Client: How does a small helical binder hold on to an open face of beta strands, where alanines and tyrosines lie among charged and polar side chains? My target is a DUF5655 domain-containing protein from Desulfobacterales.

Target: MPLYEYIDQFQKALERLLDFGLTESFDFKQEIRPGKQAAINAEVFLINETILYIRAYITAKYKISLLSYAFQYQNKNGKLIFRYDNATHKPPLGFKEHKHLGNGEIIEASSPEPKHLIDEIIESFC

Starting minibinder: NYKDEALEAVMEILFYVRQALSGGPLSPFFEGKVEEKVKEYGISPKSLEEAKEILMRERKELQ

Predicted structure:
Amino acid sequence: MPLYEYIDQFQKALERLLDFGLTESFDFKQEIRPGKQAAINAEVFLINETILYIRAYITAKYKISLLSYAFQYQNKNGKLIFRYDNATHKPPLGFKEHKHLGNGEIIEASSPEPKHLIDEIIESFC
Amino acid sequence: NYKDEALEAVMEILFYVRQALSGGPLSPFFEGKVEEKVKEYGISPKSLEEAKEILMRERKELQ
Repeated sequence: MPLYEYIDQFQKALERLLDFGLTESFDFKQEIRPGKQAAINAEVFLINETILYIRAYITAKYKISLLSYAFQYQNKNGKLIFRYDNATHKPPLGFKEHKHLGNGEIIEASSPEPKHLIDEIIESFC
Repeated sequence: NYKDEALEAVMEILFYVRQALSGGPLSPFFEGKVEEKVKEYGISPKSLEEAKEILMRERKELQ
């Protein structure tokens, strides 16, 4: 998949929140970088007083992969609901890709596809 | 390819530096990414500081 199509798919997945009337504000920025790389920065304020922060650094040099990402969903007072990320953790977890839960637990989890991330958030409105 | 790879590594780290300096809720996460990737790619502290100054100069010129 070309880098441009991946970014478009990512943006369209986030825009489902807007299309469903769930957002108070929606900010999506992309930066194309040399060497088939790109960055995504998004901040979505939701009507249930929650915030989605997206940061991703992407390469398409061989195939689409996320060199770095953090997908953080929290309430507006800063309490974490969940976060997916691939940061080096201290103490070590035994796995690179992980999900932080609101209760403080950390589990092994690959980066969700953008569609599935948004599905998870929409389900929380139920 | 070696020159391209070195440039790509510096450009990636500069993105992480910019996020770390943003003051947002993910800034501590990207501080960790800077440390991780500097070690992984073998970037010298001097090269990193020079790159940070270039980014700061570019932001001022765009405002």

Consultant: It has to cover the nonpolar patches while giving nearby polar groups partners to replace water. All structures and outcomes here are computed, with binding predicted from a model's score for the interface.

Client: Take K33H. Binder K33, in helix 2, lies against target S68 and A87 and hydrogen-bonds to N86, near the like-charged K96.

Consultant: It ranks lower than the start, and the model cannot place it reliably. Histidine probably lacks the reach to keep lysine's hydrogen bonds.

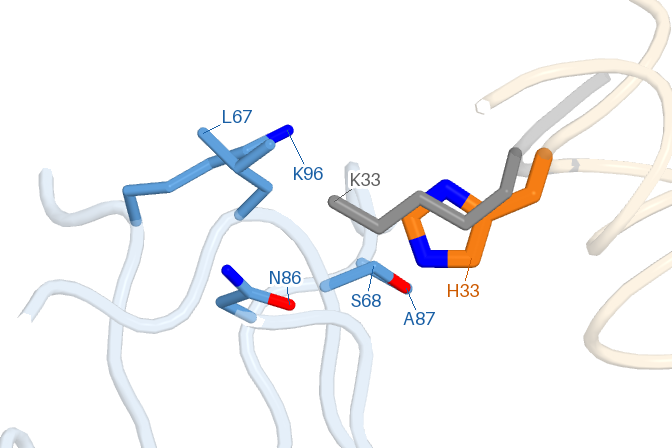
K33H near target S68, N86 and A87, with the old side chain gray, the new one orange and target residues blue. In every panel, a dashed line is a polar contact in that particular model; some don't hold up in repeat predictions, and the text doesn't count them.

Client: What about E5L, E8D and Y16V in helix 1? E5 grazes target K61, E8 salt-bridges to it, and Y16 rests on target Y57 and S68.

Consultant: The variant ranks about level, so the start stays. D8 keeps the bridge and meets target Q37, L5 makes no lasting contact, and V16 only brushes target S68, which binder E12 now hydrogen-bonds. Gains and losses may cancel.

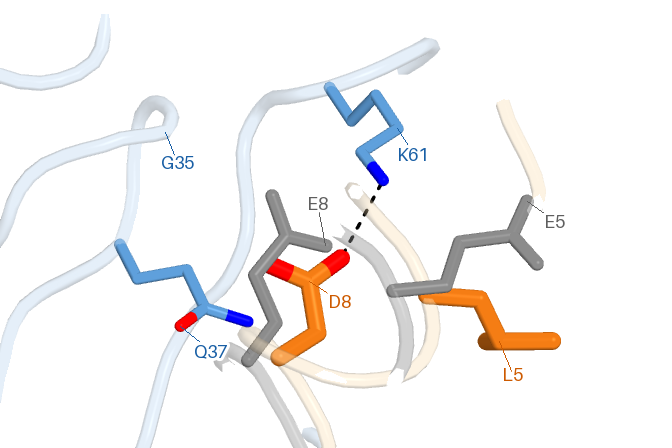
E8D and E5L beside target Q37 and K61.

Client: And Y16W, P25E and F29W? Besides Y16's contacts, loop residue P25 touches target Y53, and F29 in helix 2 covers target Y69, A70, D85 and A87.

Consultant: This is far inferior by the score, with no dependable placement. Crowding or a loosened loop could explain it, but the mutations cannot be separated.

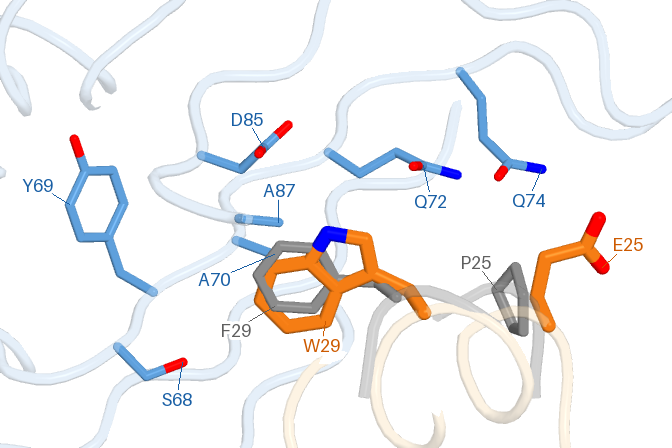
F29W and P25E near target Y69, A70, Q74 and D85.

Client: What does E61A do? Binder E61, in helix 3, has no regular target partner.

Consultant: It is predicted to be harmless, but is not kept. Alanine also stays clear of the target.

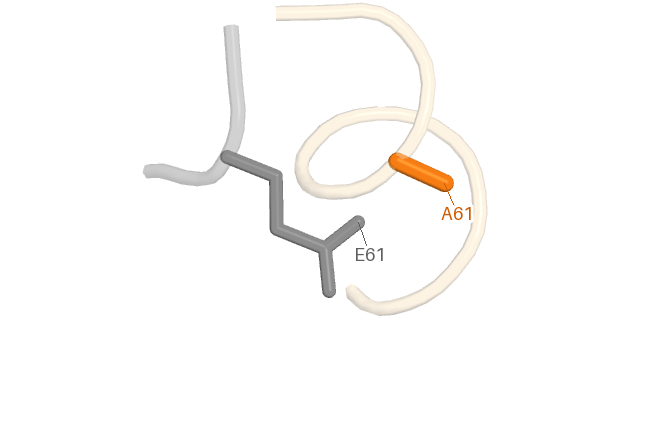
E61A, with no target residue near enough to draw.

Client: Consider E5A, F15Y and F30L. E5 skims target K61, F15 in helix 1 sits on target A39, N41 and Y57, and F30 in helix 2 leans on target R55.

Consultant: The model finds this much less likely to bind and settles on no pose. A poorly accommodated hydroxyl at 15 or the lost ring at 30 might be responsible.

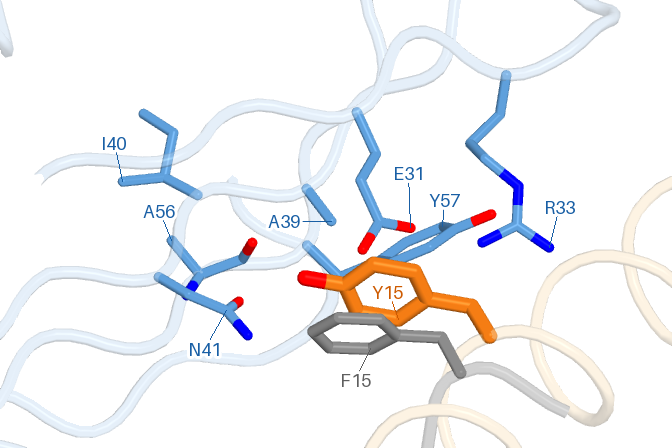
F15Y among target A39, N41 and Y57.

Client: And V17I, at a helix 1 position without consistent target contact?

Consultant: It ranks lower, and its pose is uncertain. The contacts do not explain why.

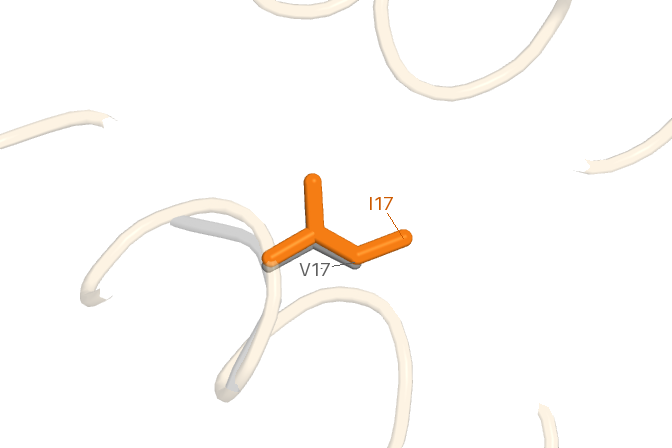
V17I, with no target residue within drawing range.

Client: What of Y16L, replacing the ring against target Y57 and S68?

Consultant: It is predicted to bind much more tightly and becomes the running best. Leucine hardly reaches target S68, but binder E12 gains a hydrogen bond there, and F15 meets target R55 as L26 leaves it. Less bulk may let the helix settle. The valine variant shares that bond yet only ties, so leucine's shape or helix preference may also count.

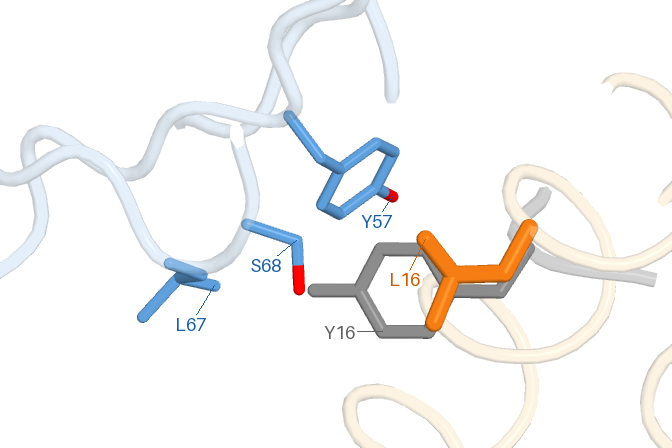
Y16L beside target Y57, L67 and S68.

Client: From there, take F30Y, K33N and E36F. F30 touches target R55 and A70, K33 hydrogen-bonds to target S68 and N86, and E36 bonds to target T88 and K96.

Consultant: Together they are predicted to be very harmful, leaving no trustworthy pose. Disrupting helix 2's polar network is a plausible cause.

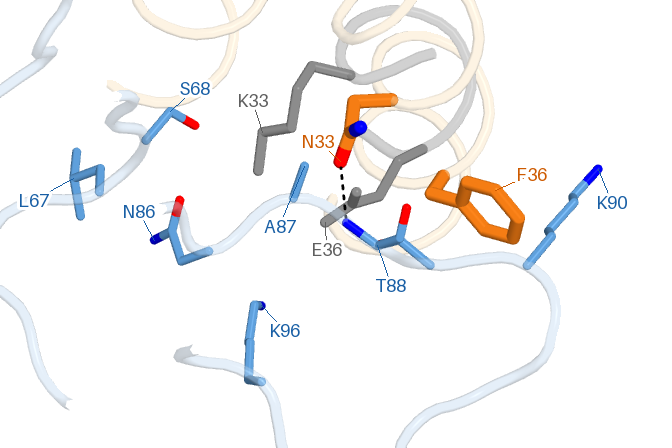
K33N and E36F near target S68, N86, T88 and K96.

Client: How does F15L fare? F15 now spans target A39, R55, A56 and Y57.

Consultant: It ranks far below the running best and cannot be docked with confidence. Leucine is hydrophobic but presumably lacks the flat surface this patch needs.

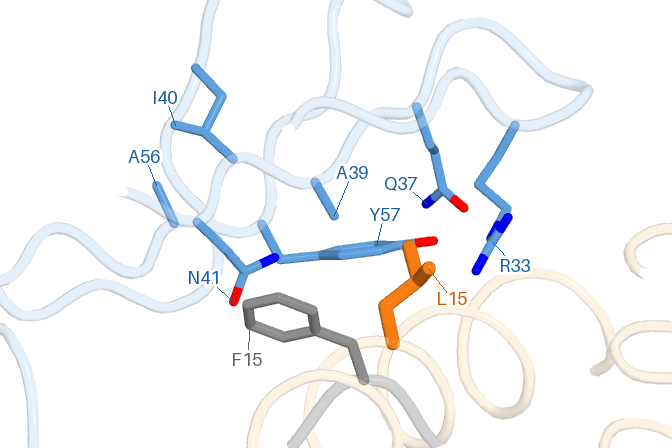
F15L over target A39, A56 and Y57.

Client: And F15K, replacing the same ring?

Consultant: Predicted binding is much weaker, with the position unresolved. Lysine would lose the ring and put positive charge near target R55.

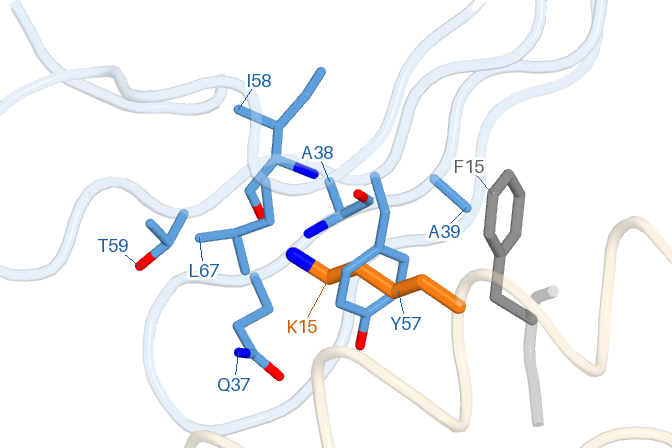
F15K near target Q37, A39 and Y57.

Client: What about F30N, at the ring touching target R55 and A70?

Consultant: By the score it is greatly inferior, and no clear pose emerges. Small, polar asparagine probably cannot replace a ring against arginine and alanine.

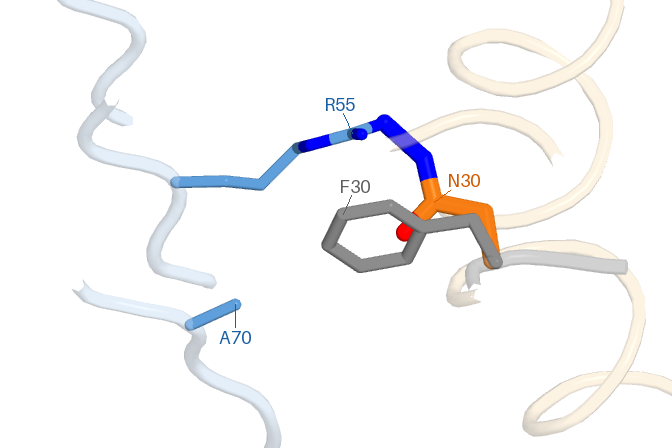
F30N beside target R55 and A70.

Client: And E8F? E8 touches target Q37 and pairs with target K61.

Consultant: The mutation is predicted to be harmful. The ring lies on target G35 and Q37, and binder M11 meets target P34, but this apparently does not repay the lost salt bridge.

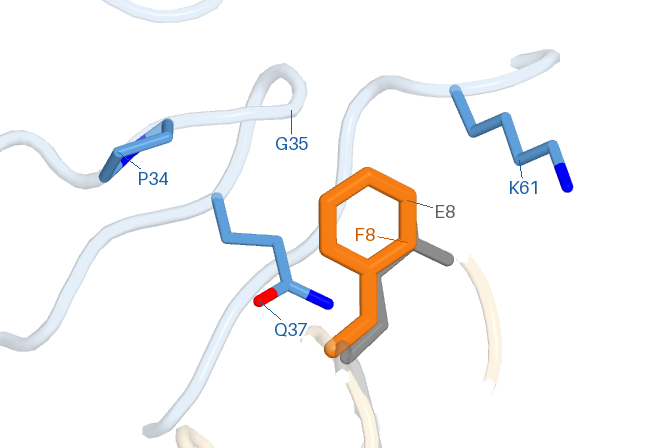
E8F near target G35, Q37 and K61.

Client: Take M11D, F15W and G24D. M11 lightly touches target R33, Q37 and Y57, F15 covers the patch around target A39, and loop residue G24 has no partner.

Consultant: This ranks higher, and all three carry forward. D11 salt-bridges to target R33, and D24 to target R55, which binder Q19 releases. W15 keeps the ring contacts and hydrogen-bonds to target N41. Each looks complementary, though none is isolated.

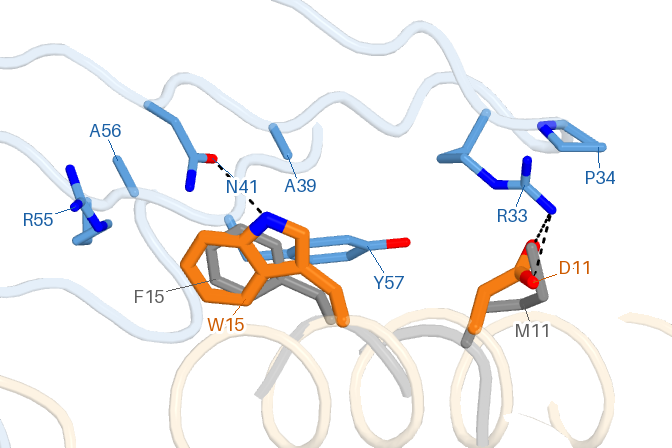
F15W and M11D with target R33, A39, N41 and Y57.

Client: What about Q19N? Q19, in helix 1, hydrogen-bonds to target N41.

Consultant: It is superior by the score and joins the running best. N19 keeps the bond. Binder F29 gains target S68 and Y69, and K33 bonds to target N86's backbone, while L26 and F30 leave target A70. The shorter amide may allow a slightly different seating.

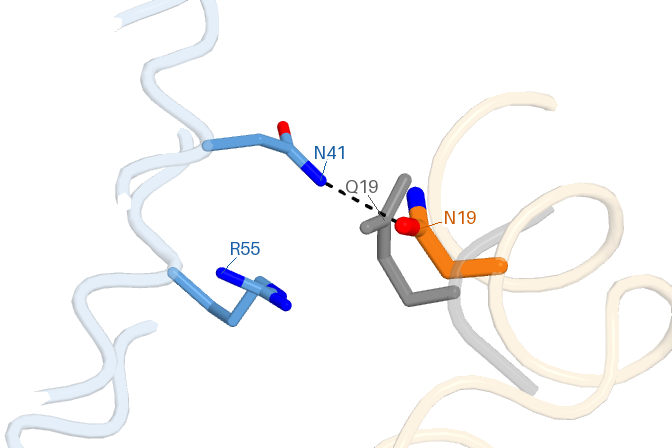
Q19N beside target N41 and R55.

Client: And W15F, L16Y and E61K? W15 covers its patch and bonds to target N41, L16 brushes target S68, and binder E61 is unpaired.

Consultant: This variant is far less likely to bind, by the model. F15 lacks the hydrogen bond, and binder K61 finds no partner. Y16 presses on target S68, which loses its bonds to binder E12 and K33, and D11's bridge disappears. That fits crowding at 16 without proving it.

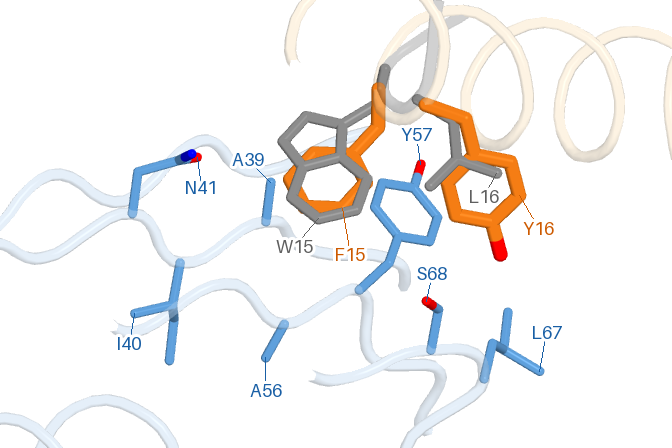
W15F and L16Y near target N41, Y57 and S68.

Client: Consider D24G, K33Q and R59W. D24 pairs with target R55, K33 bonds to target S68 and N86, and R59 in helix 3 sits near the like-charged target R33.

Consultant: They rank much lower. G24 and W59 make no stable contact, Q33 keeps only target A87, and binder E35 loses its bridge to target K90. The lost polar bonds probably outweigh any relief from repulsion.

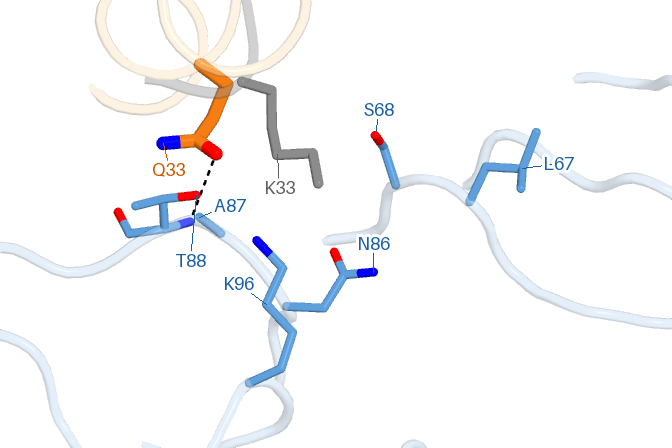
K33Q near target S68, N86 and A87.

Client: What of E5Y, R18Q and R59E? E5 grazes target K61, R18 in helix 1 salt-bridges to target E31, and R59 neighbours target R33.

Consultant: The model predicts far weaker binding. None of the new residues engages the target, and binder E35 again loses its bridge. Removing R18's charge pair is one plausible cause.

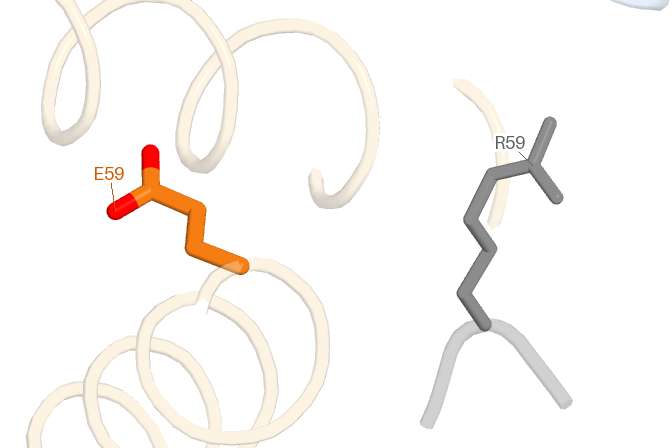
R59E, with no target residue close enough to show.

Client: And L26V, F29W and R59Y? Loop residue L26 touches target Y53 and Q72, F29 lies across target S68, Y69, A70, D85 and A87, and R59 is near target R33.

Consultant: The set is markedly inferior by the score. V26 and W29 keep those contacts, W29 adds a hydrogen bond to target D85, and Y59 stays clear. However, binder K33 loses its bond to target S68, and E35 its bridge. The larger ring may displace helix 2, although every variant replacing R59 also ranks far lower.

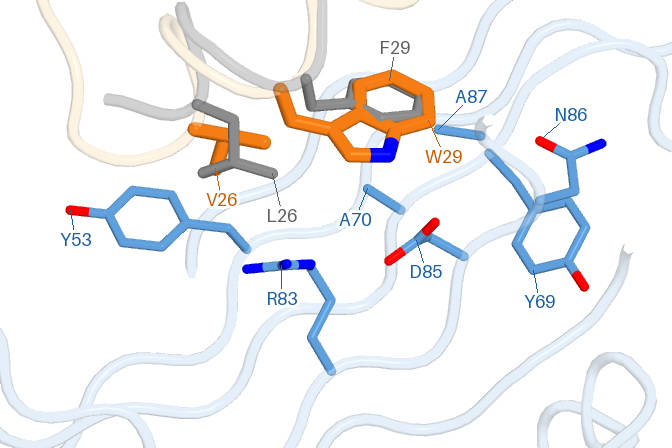
F29W and L26V near target Y53, Y69, A70 and D85.

Client: Which design is best overall?

Consultant: The one carrying M11D, F15W, Y16L, Q19N and G24D. It ranks far above the start, with a confidently predicted interface.

Final design: NYKDEALEAVDEILWLVRNALSGDPLSPFFEGKVEEKVKEYGISPKSLEEAKEILMRERKELQ

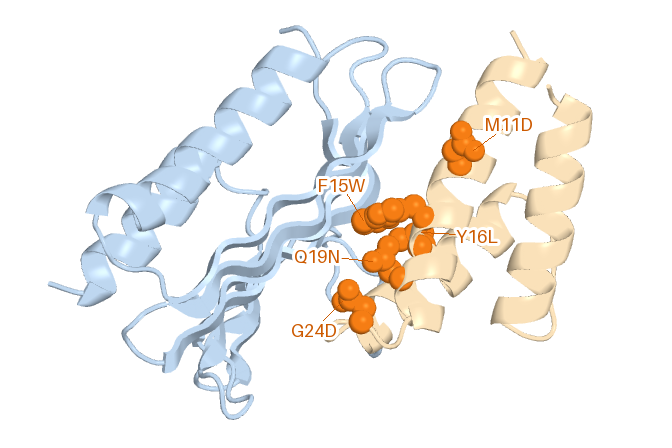
The final complex, with the target pale blue, the binder pale orange and side chains differing from the start as orange spheres.

Client: So what does this target want?

Consultant: The predictions favor aromatic anchors ringed by polar partners: tryptophan at 15 over target A39 and Y57, phenylalanine at 29 over target A70 and A87, and phenylalanine at 30 against target R55. They prefer leucine at 16, leaving room for E12 to reach target S68, asparagine at 19 for target N41, and lysine at 33 for target S68 and N86.

Around these, the favored design sets acids at 8, 11, 24, 35 and 36 against target K61, R33, R55, K90 and K96, and arginine at 18 against target E31, though most of these pairs are not tested singly.

The predictions argue against leucine or lysine at 15, a ring at 8 or 16, asparagine at 30, histidine at 33 and isoleucine at 17. Tryptophan at 29 and replacements at 59 are suspect, but appear only in combinations.